Side-chain replacements in a minibinder against a bacterial oxidoreductase

The starting design was a 64-residue, three-helix minibinder set against a bacterial deazaflavin-dependent oxidoreductase of the nitroreductase family. All structures and binding outcomes here were predictions, with no affinity measurements behind them.

Target sequence: MLLYDKANRSLTNRRKTMAENPMTEQEFAQLRKFIRPYSKLNVFMYKLTGGRIMGTLTGREVMLVSMIGAKSGTERTIPLMYVPYKDGVIVVGSQGGAPKSPAWVKNIQKNPDVVVQYKNKKMKLRARQVDDTEKAEVWPTCVSFYKEYDDYQNRTDRNIPVFVCEPYE

Starting design: MSIDEMFRILRKMKDLLQHLLPLDEDDDDDDLEVVVDAYEEDHGIDVAELFRQFMEMLDELKRQ

This is the structural model for those sequences.
């Protein structure tokens, strides 16, 4: 009984020393101070160079998507993975398999008219969220450009939203 | 800290920041925690350790 208790405490201590040391709220606040300047630099360099500088993530091409913020009503531009499809693009609201969709999904649900820039090409598109049937049809295309989408969907029971962005008028 | 280690930290921070770029300016701080947690799972990176190393590197450069 005493021997088992000592052995159990030893195993518990090993697990404690191997436990993650999570970020504090202060550290998140500090990290956030780097994101906005880096984002502005990325958009600037992408626009200046036609995507030759800061135009890839892990060897995969990105595009710039300009949208209207659902809360602010102001324009913002974010880089997303480039997934060409027909005369437009697909955007995937995976947020790495997180349990909720990224906030930009609300932006395009409210204001579906977006401007996509890929390299030096600009496209005025309208985002349309696809149903489960069409998602199954386009998903292989999404994965062919960024295979991690399969991993993200496998990690969550959330139906990852997919938008087909296509020319309008 | 060595020059090689410094470049490794900078490259990892660049990758992290690039994955955080889809964050919307209208979002609150709760979305950042969610995105960082997803990044850690996807890439097997201890972001807390990486960020602490980065901040120590910056402090060391300030003292020089």
């Amino acid at each position: 009984m005493l021997l088992y208790d000592k052995a159990n405490r030893s195993l518990t201590n090993r697990r404690k020393t191997m436990a993650e040391n999570p970020m504090t709220e202060q550290e998140f606040a500090q990290l956030r101070k780097f994101i906005r300047p880096y984002s502005k630099l990325n958009v600037f360099m992408y626009k200046l160079t036609g995507g030759r500088i800061m135009g890839t993530l892990t060897g995969r091409e990105v595009m710039l998507v300009s949208m209207i913020g659902a809360k602010s009503g102001t324009e913002r531009t974010i880089p997303l993975m480039y997934v060409p499809y027909k005369d437009g693009v697909i955007v995937v609201g995976s947020q790495g398999g997180a349990p909720k969709s990224p906030a930009w999904v609300k932006n395009i649900q409210k204001n579906p008219d977006v401007v996509v820039q890929y390299k030096n090409k600009k496209m005025k598109l309208r985002a349309r969220q696809v149903d489960d049937t069409e998602k199954a049809e386009v998903w292989p295309t999404c994965v062919s450009f960024y295979k991690e989408y399969d991993d993200y969907q496998n990690r969550t029971d959330r139906n990852i939203p997919v938008f087909v962005c296509e020319p309008y008028e | 800290m060595s020059i090689d280690e410094m470049f490794r930290i900078l490259r990892k921070m660049k990758d992290l920041l690039q994955h955080l770029l889809p964050l919307d300016e209208d979002d609150d701080d709760d979305d950042l925690e969610v995105v960082v947690d997803a990044y850690e799972e996807d890439h097997g990176i201890d972001v807390a350790e990486l960020f602490r190393q980065f901040m120590e590197m910056l402090d060391e450069l300030k003292r020089q």

Binder helix 1 laid Leu17, Leu20 and Leu21 along a target helix bearing Leu31, Phe34, Ile35 and Tyr38. The acidic loop that followed formed salt bridges with target Arg32, Arg36, Arg76 and Lys100. Helix 2 touched target Phe28 and the loop around target Gln95, while helix 3 ran from target Asn21 and Met23 to Phe34. Each trial replaced binder residues in the running best, initially the starting design.

Trial 1. Asp31Lys + Val47Ile + Arg52Glu + Phe54Leu ranked far worse, and no reliable pose emerged. Binder Asp31 had paired with target Lys100, and Arg52, in helix 3, with target Glu27. Both charge reversals may have turned attraction into repulsion, although their effects could not be separated from those of the two hydrophobic replacements.

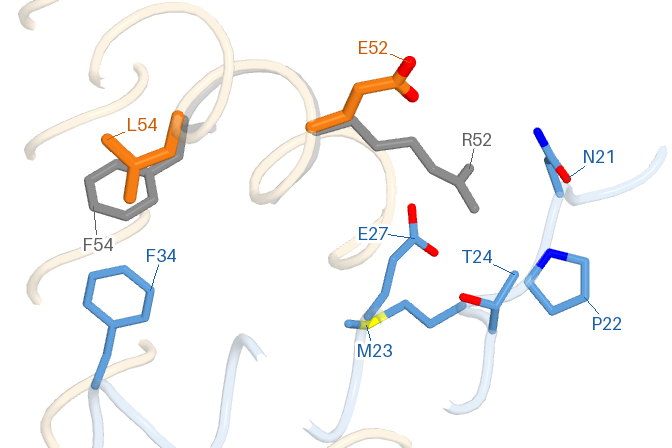
Arg52Glu and Phe54Leu are laid onto the earlier pose near target Glu27 and Phe34, with old side chains gray, new ones orange and target residues blue. Only one of the repeated predictions is pictured each time, with dashes for its possible hydrogen bonds; the description keeps to bonds found in a majority of the models.

Trial 2. Leu17Phe + Glu40Arg + Val47Phe + Ala48Phe was computed to be strongly unfavorable, leaving the binder's placement uncertain. Binder Leu17 had fitted among target Phe34, Ile35 and Tyr38, and Ala48, in helix 3, against target Pro22 and Met23. Aromatic rings may have been too bulky for either site. The other two positions had made little or no contact.

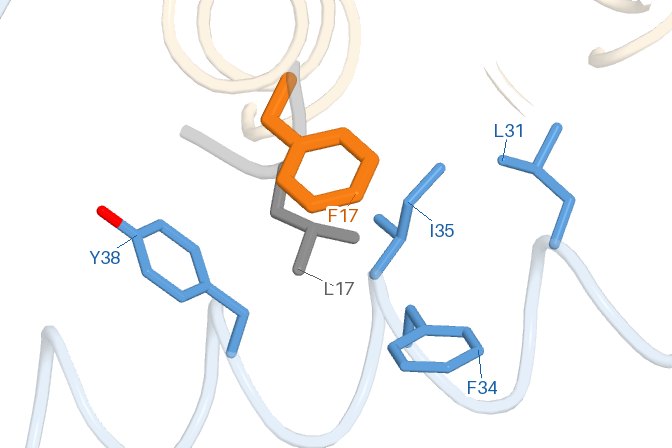
Leu17Phe is shown with target Leu31, Phe34, Ile35 and Tyr38.

Trial 3. With Leu20Ala + Asp24Val, the binder was predicted to bind more weakly. Ala20 still touched target Ile35 but no longer reached Leu31. In the binder loop, Val24 packed against target Ile35 and Ser39, giving up a salt bridge to Arg76 and a hydrogen bond to Asn107. The new packing apparently did not repay these losses.

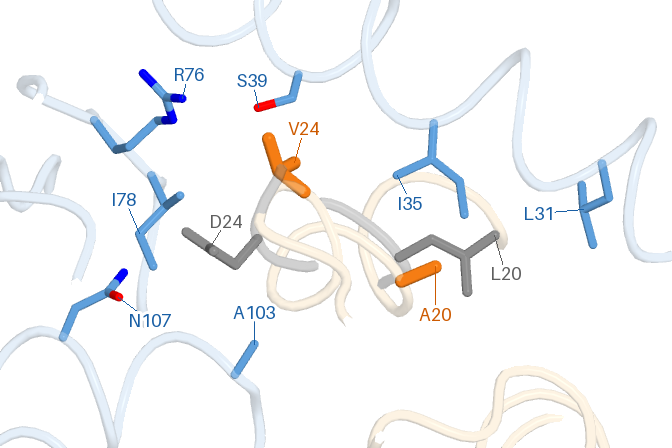
Asp24Val and Leu20Ala are shown with target Leu31, Ile35, Ser39, Arg76 and Asn107.

Trial 4. Asp28Ser + Leu32Ile + Phe51Gly + Arg52Val ranked far worse and gave no dependable complex. Binder Phe51 had spanned target Met23, Glu27, Gln30, Leu31 and Phe34. Glycine removed that ring and is also a poor helix former, while Val52 could not form a salt bridge with target Glu27. These were plausible causes, though neither was tested alone.

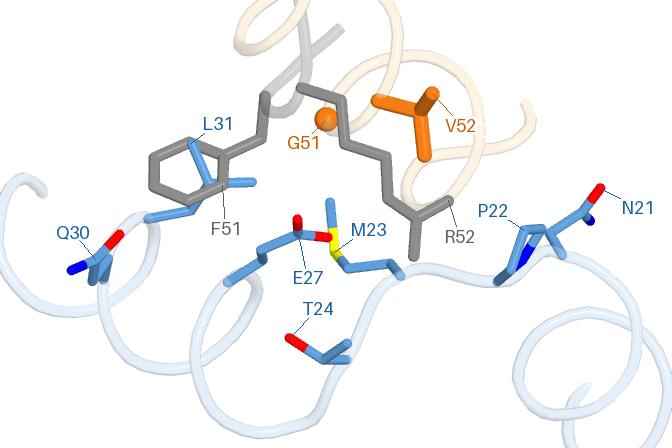
Arg52Val and Phe51Gly appear beside target Asn21, Met23, Glu27 and Leu31.

Trial 5. Much weaker binding was predicted for Leu20Asp + Ala48Asn, which could not be placed with confidence. In the earlier pose, Asp20 would have pressed a charge against hydrophobic target Leu31 and Ile35, probably at a high cost in lost hydration. Asn48 would have added polar bulk beside target Pro22 and Met23.

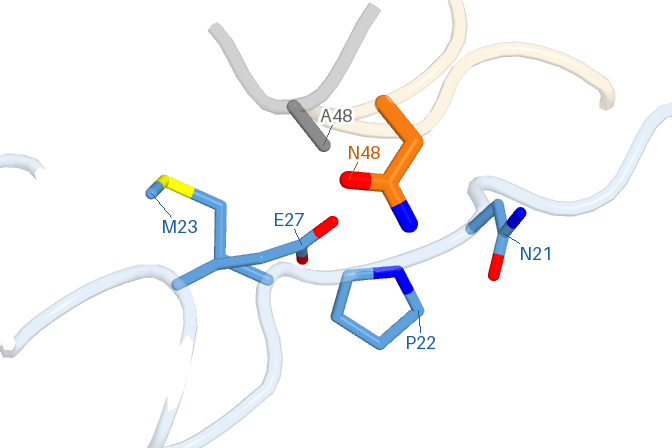
Ala48Asn is laid onto the earlier pose near target Asn21, Pro22, Met23 and Glu27.

Trial 6. Val36Ile + Ala48Met ranked far worse. Binder Ile36 kept the helix 2 contact with target Phe28, but Met48 lay against target Glu27 and Phe28 instead of Pro22 and Met23. Binder Phe51 also lost target Met23, and Arg52 its hydrogen bond to the target Asn21 backbone, suggesting that the longer side chain disturbed the seating of helix 3.

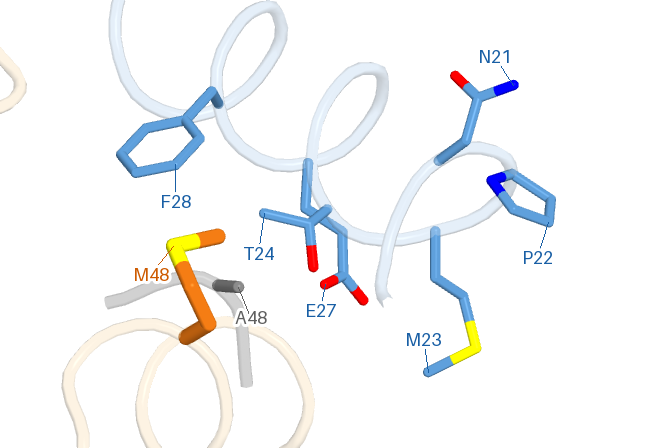
Ala48Met is shown with target Pro22, Met23, Glu27 and Phe28.

Trial 7. Val34Tyr + Phe54Ile was predicted to bind more tightly and became the running best. In helix 2, valine had touched only target Ala98, whereas tyrosine also reached Pro99. Aromatic rings pack well against proline, which may explain the gain. Binder Ile54 lost steady contact with target Phe34, but binder Met13 now packed there, so either replacement could have contributed.

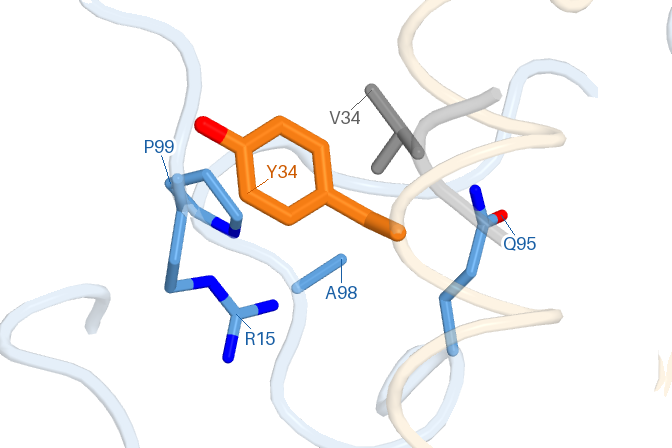
Val34Tyr appears beside target Gln95, Ala98 and Pro99.

Trial 8. Leu21Val + Asp27Met + Ala48Ser + Met55Phe was computed to be highly unfavorable. Val21 lost target Asn42, Met27 gave up hydrogen bonds to target Arg32 and Ala103, and Phe55 met target Gln30 instead of Phe34. The pose shifted, and the binder loop lost salt bridges to target Arg36, Arg76 and Lys100. These losses probably outweighed new hydrogen bonds, including one from Ser48 to target Glu27.

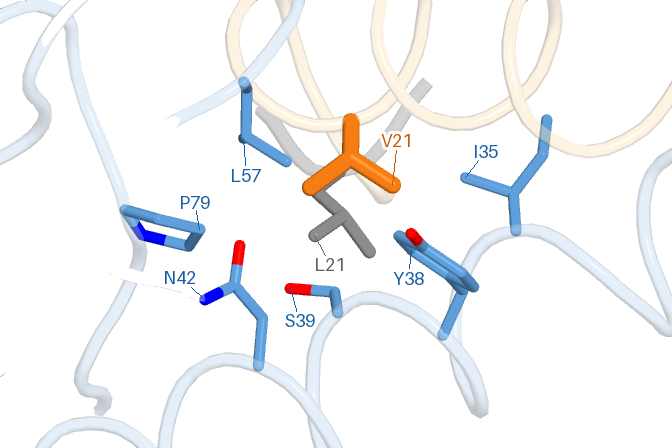
Leu21Val is shown with target Tyr38, Ser39, Asn42 and Pro79.

Trial 9. Leu17Asp + Leu20Val + Ala38Ser + Phe51Tyr ranked far worse, with no trustworthy pose. Binder Leu17, Leu20 and Phe51 had together covered target Leu31, Phe34, Ile35 and Tyr38. A carboxylate, a shorter branched side chain and an added hydroxyl, respectively, were all likely to suit this hydrophobic surface less well.

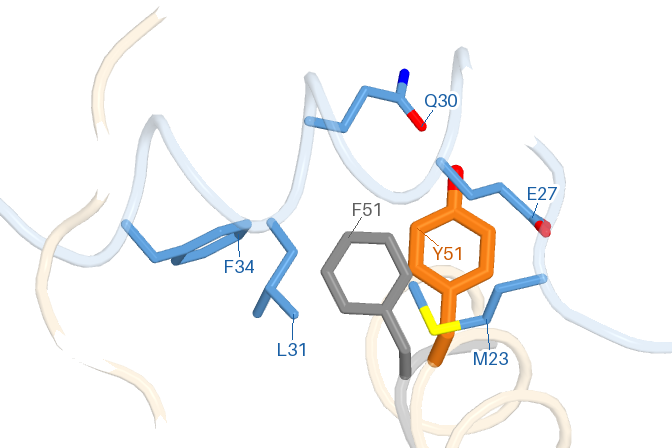
Phe51Tyr is laid onto the earlier pose among target Met23, Glu27, Gln30, Leu31 and Phe34.

Trial 10. Lys14Ser + Asp42Glu left predicted binding about the same and was not retained. In helix 1, Ser14 hydrogen-bonded to target Tyr38, which lysine had only grazed. In helix 2, Glu42 kept the salt bridge to target Arg155 and added a hydrogen bond to Tyr152. The new bonds may merely have replaced bonds to water.

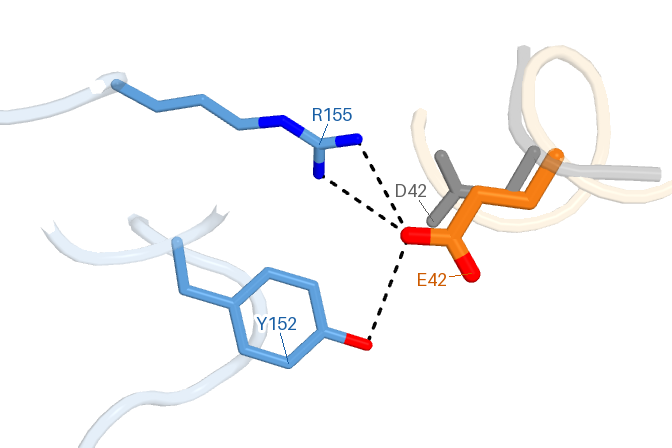
Asp42Glu is shown with target Tyr152 and Arg155.

Trial 11. Lys14Gly + His19Phe + Leu21Ala + Glu25Pro ranked better, and all four replacements entered the running best. Gly14 and Ala21 made backbone hydrogen bonds to target Tyr38 and Ser39, respectively, and binder Gln18 gained hydrogen bonds to target Asn42 and the backbones of Met54 and Thr56. Smaller side chains may have let helix 1 settle closer. Phe19 offered target Leu57 a more hydrophobic partner than histidine. Pro25 exchanged salt bridges for packing against target Arg32 and Arg36, perhaps also stiffening the loop. No single replacement could be credited.

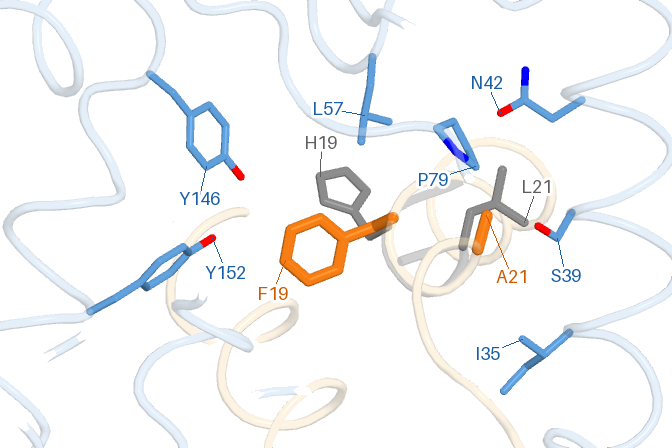
Leu21Ala and His19Phe appear with target Ser39, Asn42, Leu57 and Pro79.

Trial 12. Pro25Asp + Asp29Ile + Glu33Lys + Glu41Arg ranked about level with the running best and was set aside. Binder Asp25 formed a salt bridge with target Arg36, and Lys33 with target Glu25. Ile29 traded its bridge to target Lys106 for packing against Phe28, while Arg41 lost target Arg15 and approached the like charge of Arg155. Gains and losses may have cancelled.

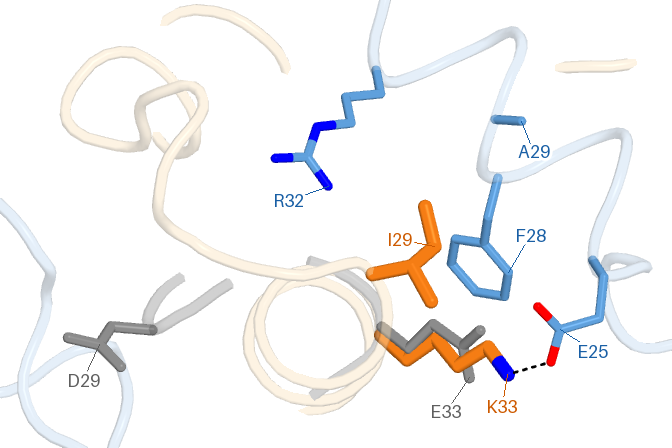
Asp29Ile and Glu33Lys are shown near target Glu25, Phe28 and Arg32, with the old binder laid onto the new pose.

Trial 13. Asp15Ala + Glu41Arg was computed to be roughly neutral and was not kept. Position 15, in helix 1, only brushed target Leu57 with either side chain. Position 41, in helix 2, again exchanged its salt bridge with target Arg15 for a place beside Arg155, suggesting that this bridge contributed little.

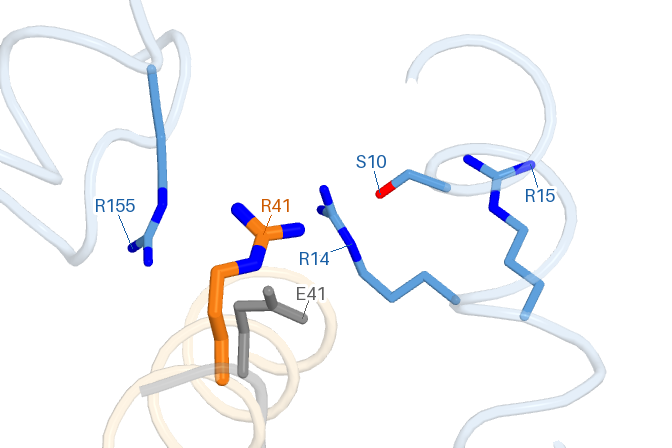
Glu41Arg appears with target Arg14, Arg15 and Arg155.

Trial 14. Leu17Val + Leu23Phe + Tyr34Trp + Ala48Gln was predicted to bind far more weakly. Trp34 kept the packing on target Gly97 to Pro99 and added Asn13, and Gln48 hydrogen-bonded to the target Pro22 backbone. However, binder Val17 and Phe51 both lost target Phe34, Phe23 left target Ile35, and binder Leu32 lost target Phe28 and Leu31. Extra contacts at the rim apparently could not replace this central packing.

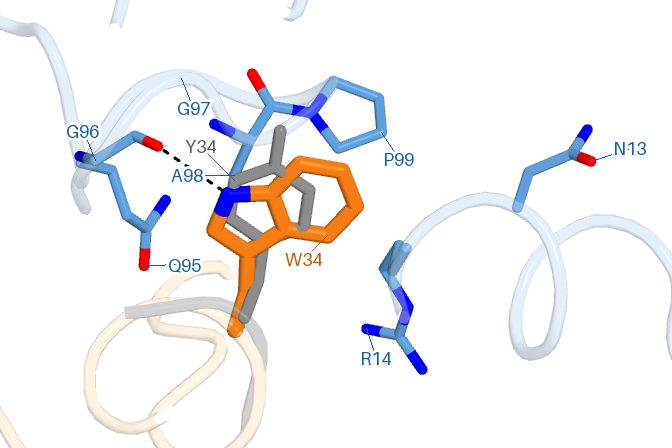
Tyr34Trp is shown with target Asn13, Gly96, Gly97, Ala98 and Pro99.

Trial 15. Asp30Glu + Leu32Pro + Glu33Asp + Asp42Glu ranked worse. Binder Leu32 had packed against target Phe28, Leu31, Arg32 and Ile35, whereas proline scarcely reached the surface, a likely source of the penalty. Other changes may have shared in it: binder Asp29 lost its salt bridge to target Lys106, and Glu42 left target Arg155 for the like-charged Glu148.

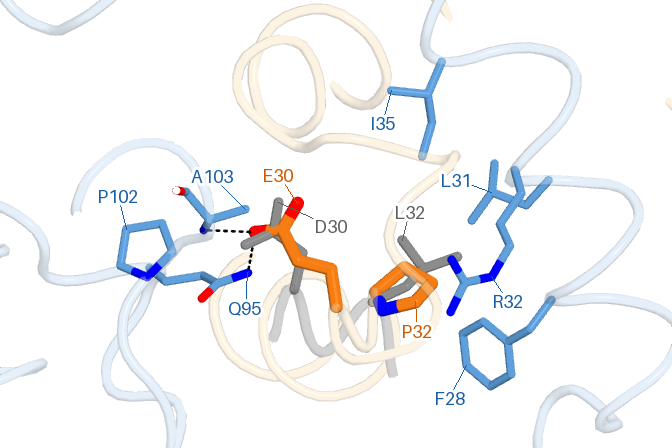
Asp30Glu and Leu32Pro appear with target Phe28, Leu31, Arg32, Ile35 and Ala103.

Trial 16. Predicted binding was essentially unchanged by Val35Met + Ile54Phe, so the running best stood. In helix 2, Met35 touched target Gln95 as valine had. Restoring binder Phe54 recovered its contact with target Phe34 without net benefit. This hinted that position 54 mattered little and that Tyr34 had supplied the gain in trial 7.

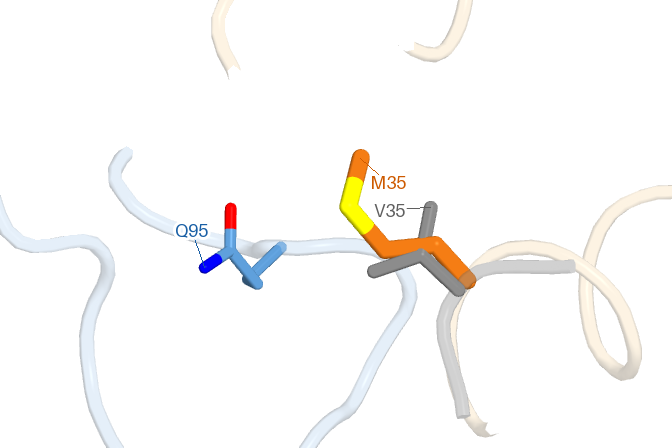
Val35Met is shown beside target Gln95.

Trial 17. Asp24Glu + Asp31Ser ranked about the same and was not adopted. The longer Glu24 kept the salt bridge to target Arg76, lost the one to Arg36, and reached Ala103, Trp104 and Asn107. Ser31 lost a backbone hydrogen bond to target Gln95. The loop seemed able to swap polar partners at little cost.

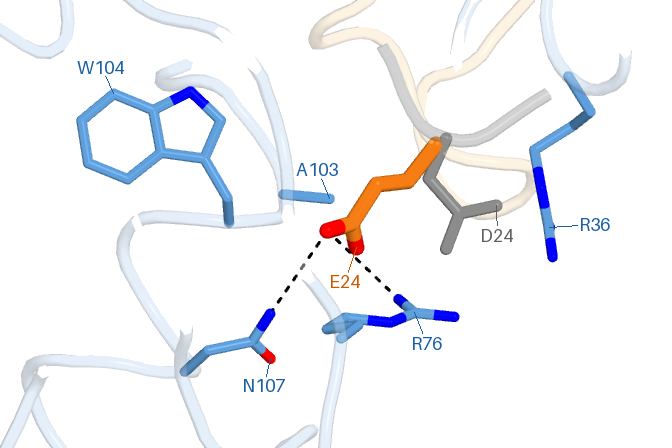
Asp24Glu appears with target Arg36, Arg76, Ala103, Trp104 and Asn107.

Trial 18. Asp29Ile + Glu33Lys + Asp37Ala + Asp42Lys was computed to be about neutral and was not carried forward. Ile29 traded its polar contacts for packing against target Arg32, Lys33 stayed on target Phe28, and Ala37 made almost no contact. Lys42 paired with target Asp151, whereas aspartate had paired with Arg155. Because this patch offered both charges, it could plausibly accommodate either sign.

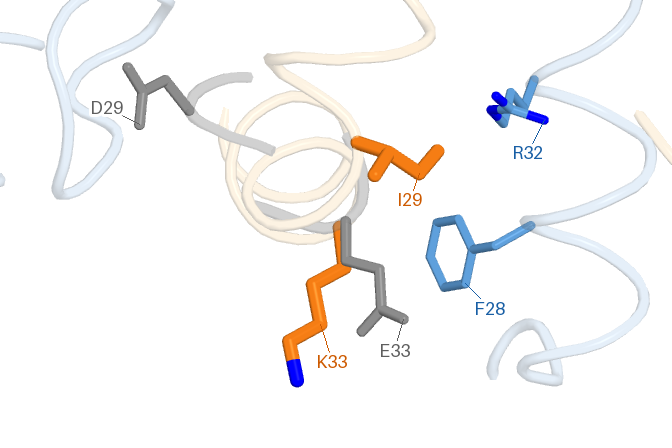
Asp29Ile and Glu33Lys are shown near target Phe28 and Arg32, with the old binder laid onto the new pose.

The best design overall came from trial 11 and carried Lys14Gly + His19Phe + Leu21Ala + Glu25Pro + Val34Tyr + Phe54Ile. It ranked far better than the starting design, and its interface was predicted with confidence.

Final design: MSIDEMFRILRKMGDLLQFLAPLDPDDDDDDLEYVVDAYEEDHGIDVAELFRQIMEMLDELKRQ

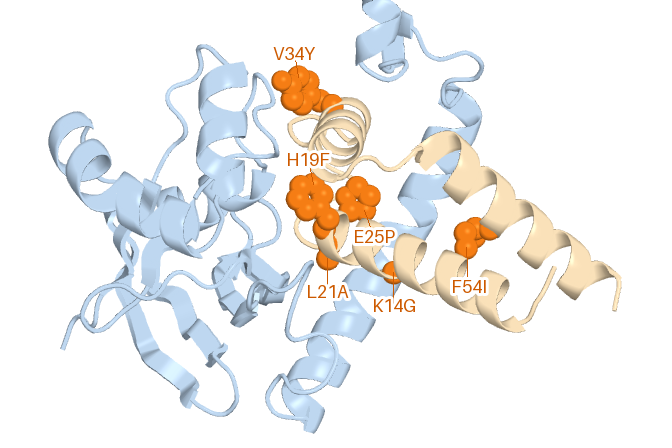
The final complex is shown with the target pale blue, the binder pale orange and the side chains that differ from the start as orange spheres.

The predictions favored a binder that covered the target's hydrophobic helix face, from Phe28 to Tyr38, with leucines at binder positions 17, 20 and 32 and phenylalanine at 51. They also favored a small Ala48 beside target Met23 and a positive Arg52 opposite target Glu27. Every trial that altered one of these six positions ranked worse, although always alongside other replacements. The gains came with tyrosine at binder position 34, against target Pro99, and with the combination of small residues at 14 and 21, phenylalanine at 19 and proline at 25.

A broadly acidic loop appeared to suit the target's arginines and lysines, but several charges, at binder positions 29, 33, 41 and 42, could be changed with little net effect. The predictions argued against adding charge or bulk to the central hydrophobic side chains, shortening them, enlarging Ala48, or giving up central packing for extra contacts at the rim.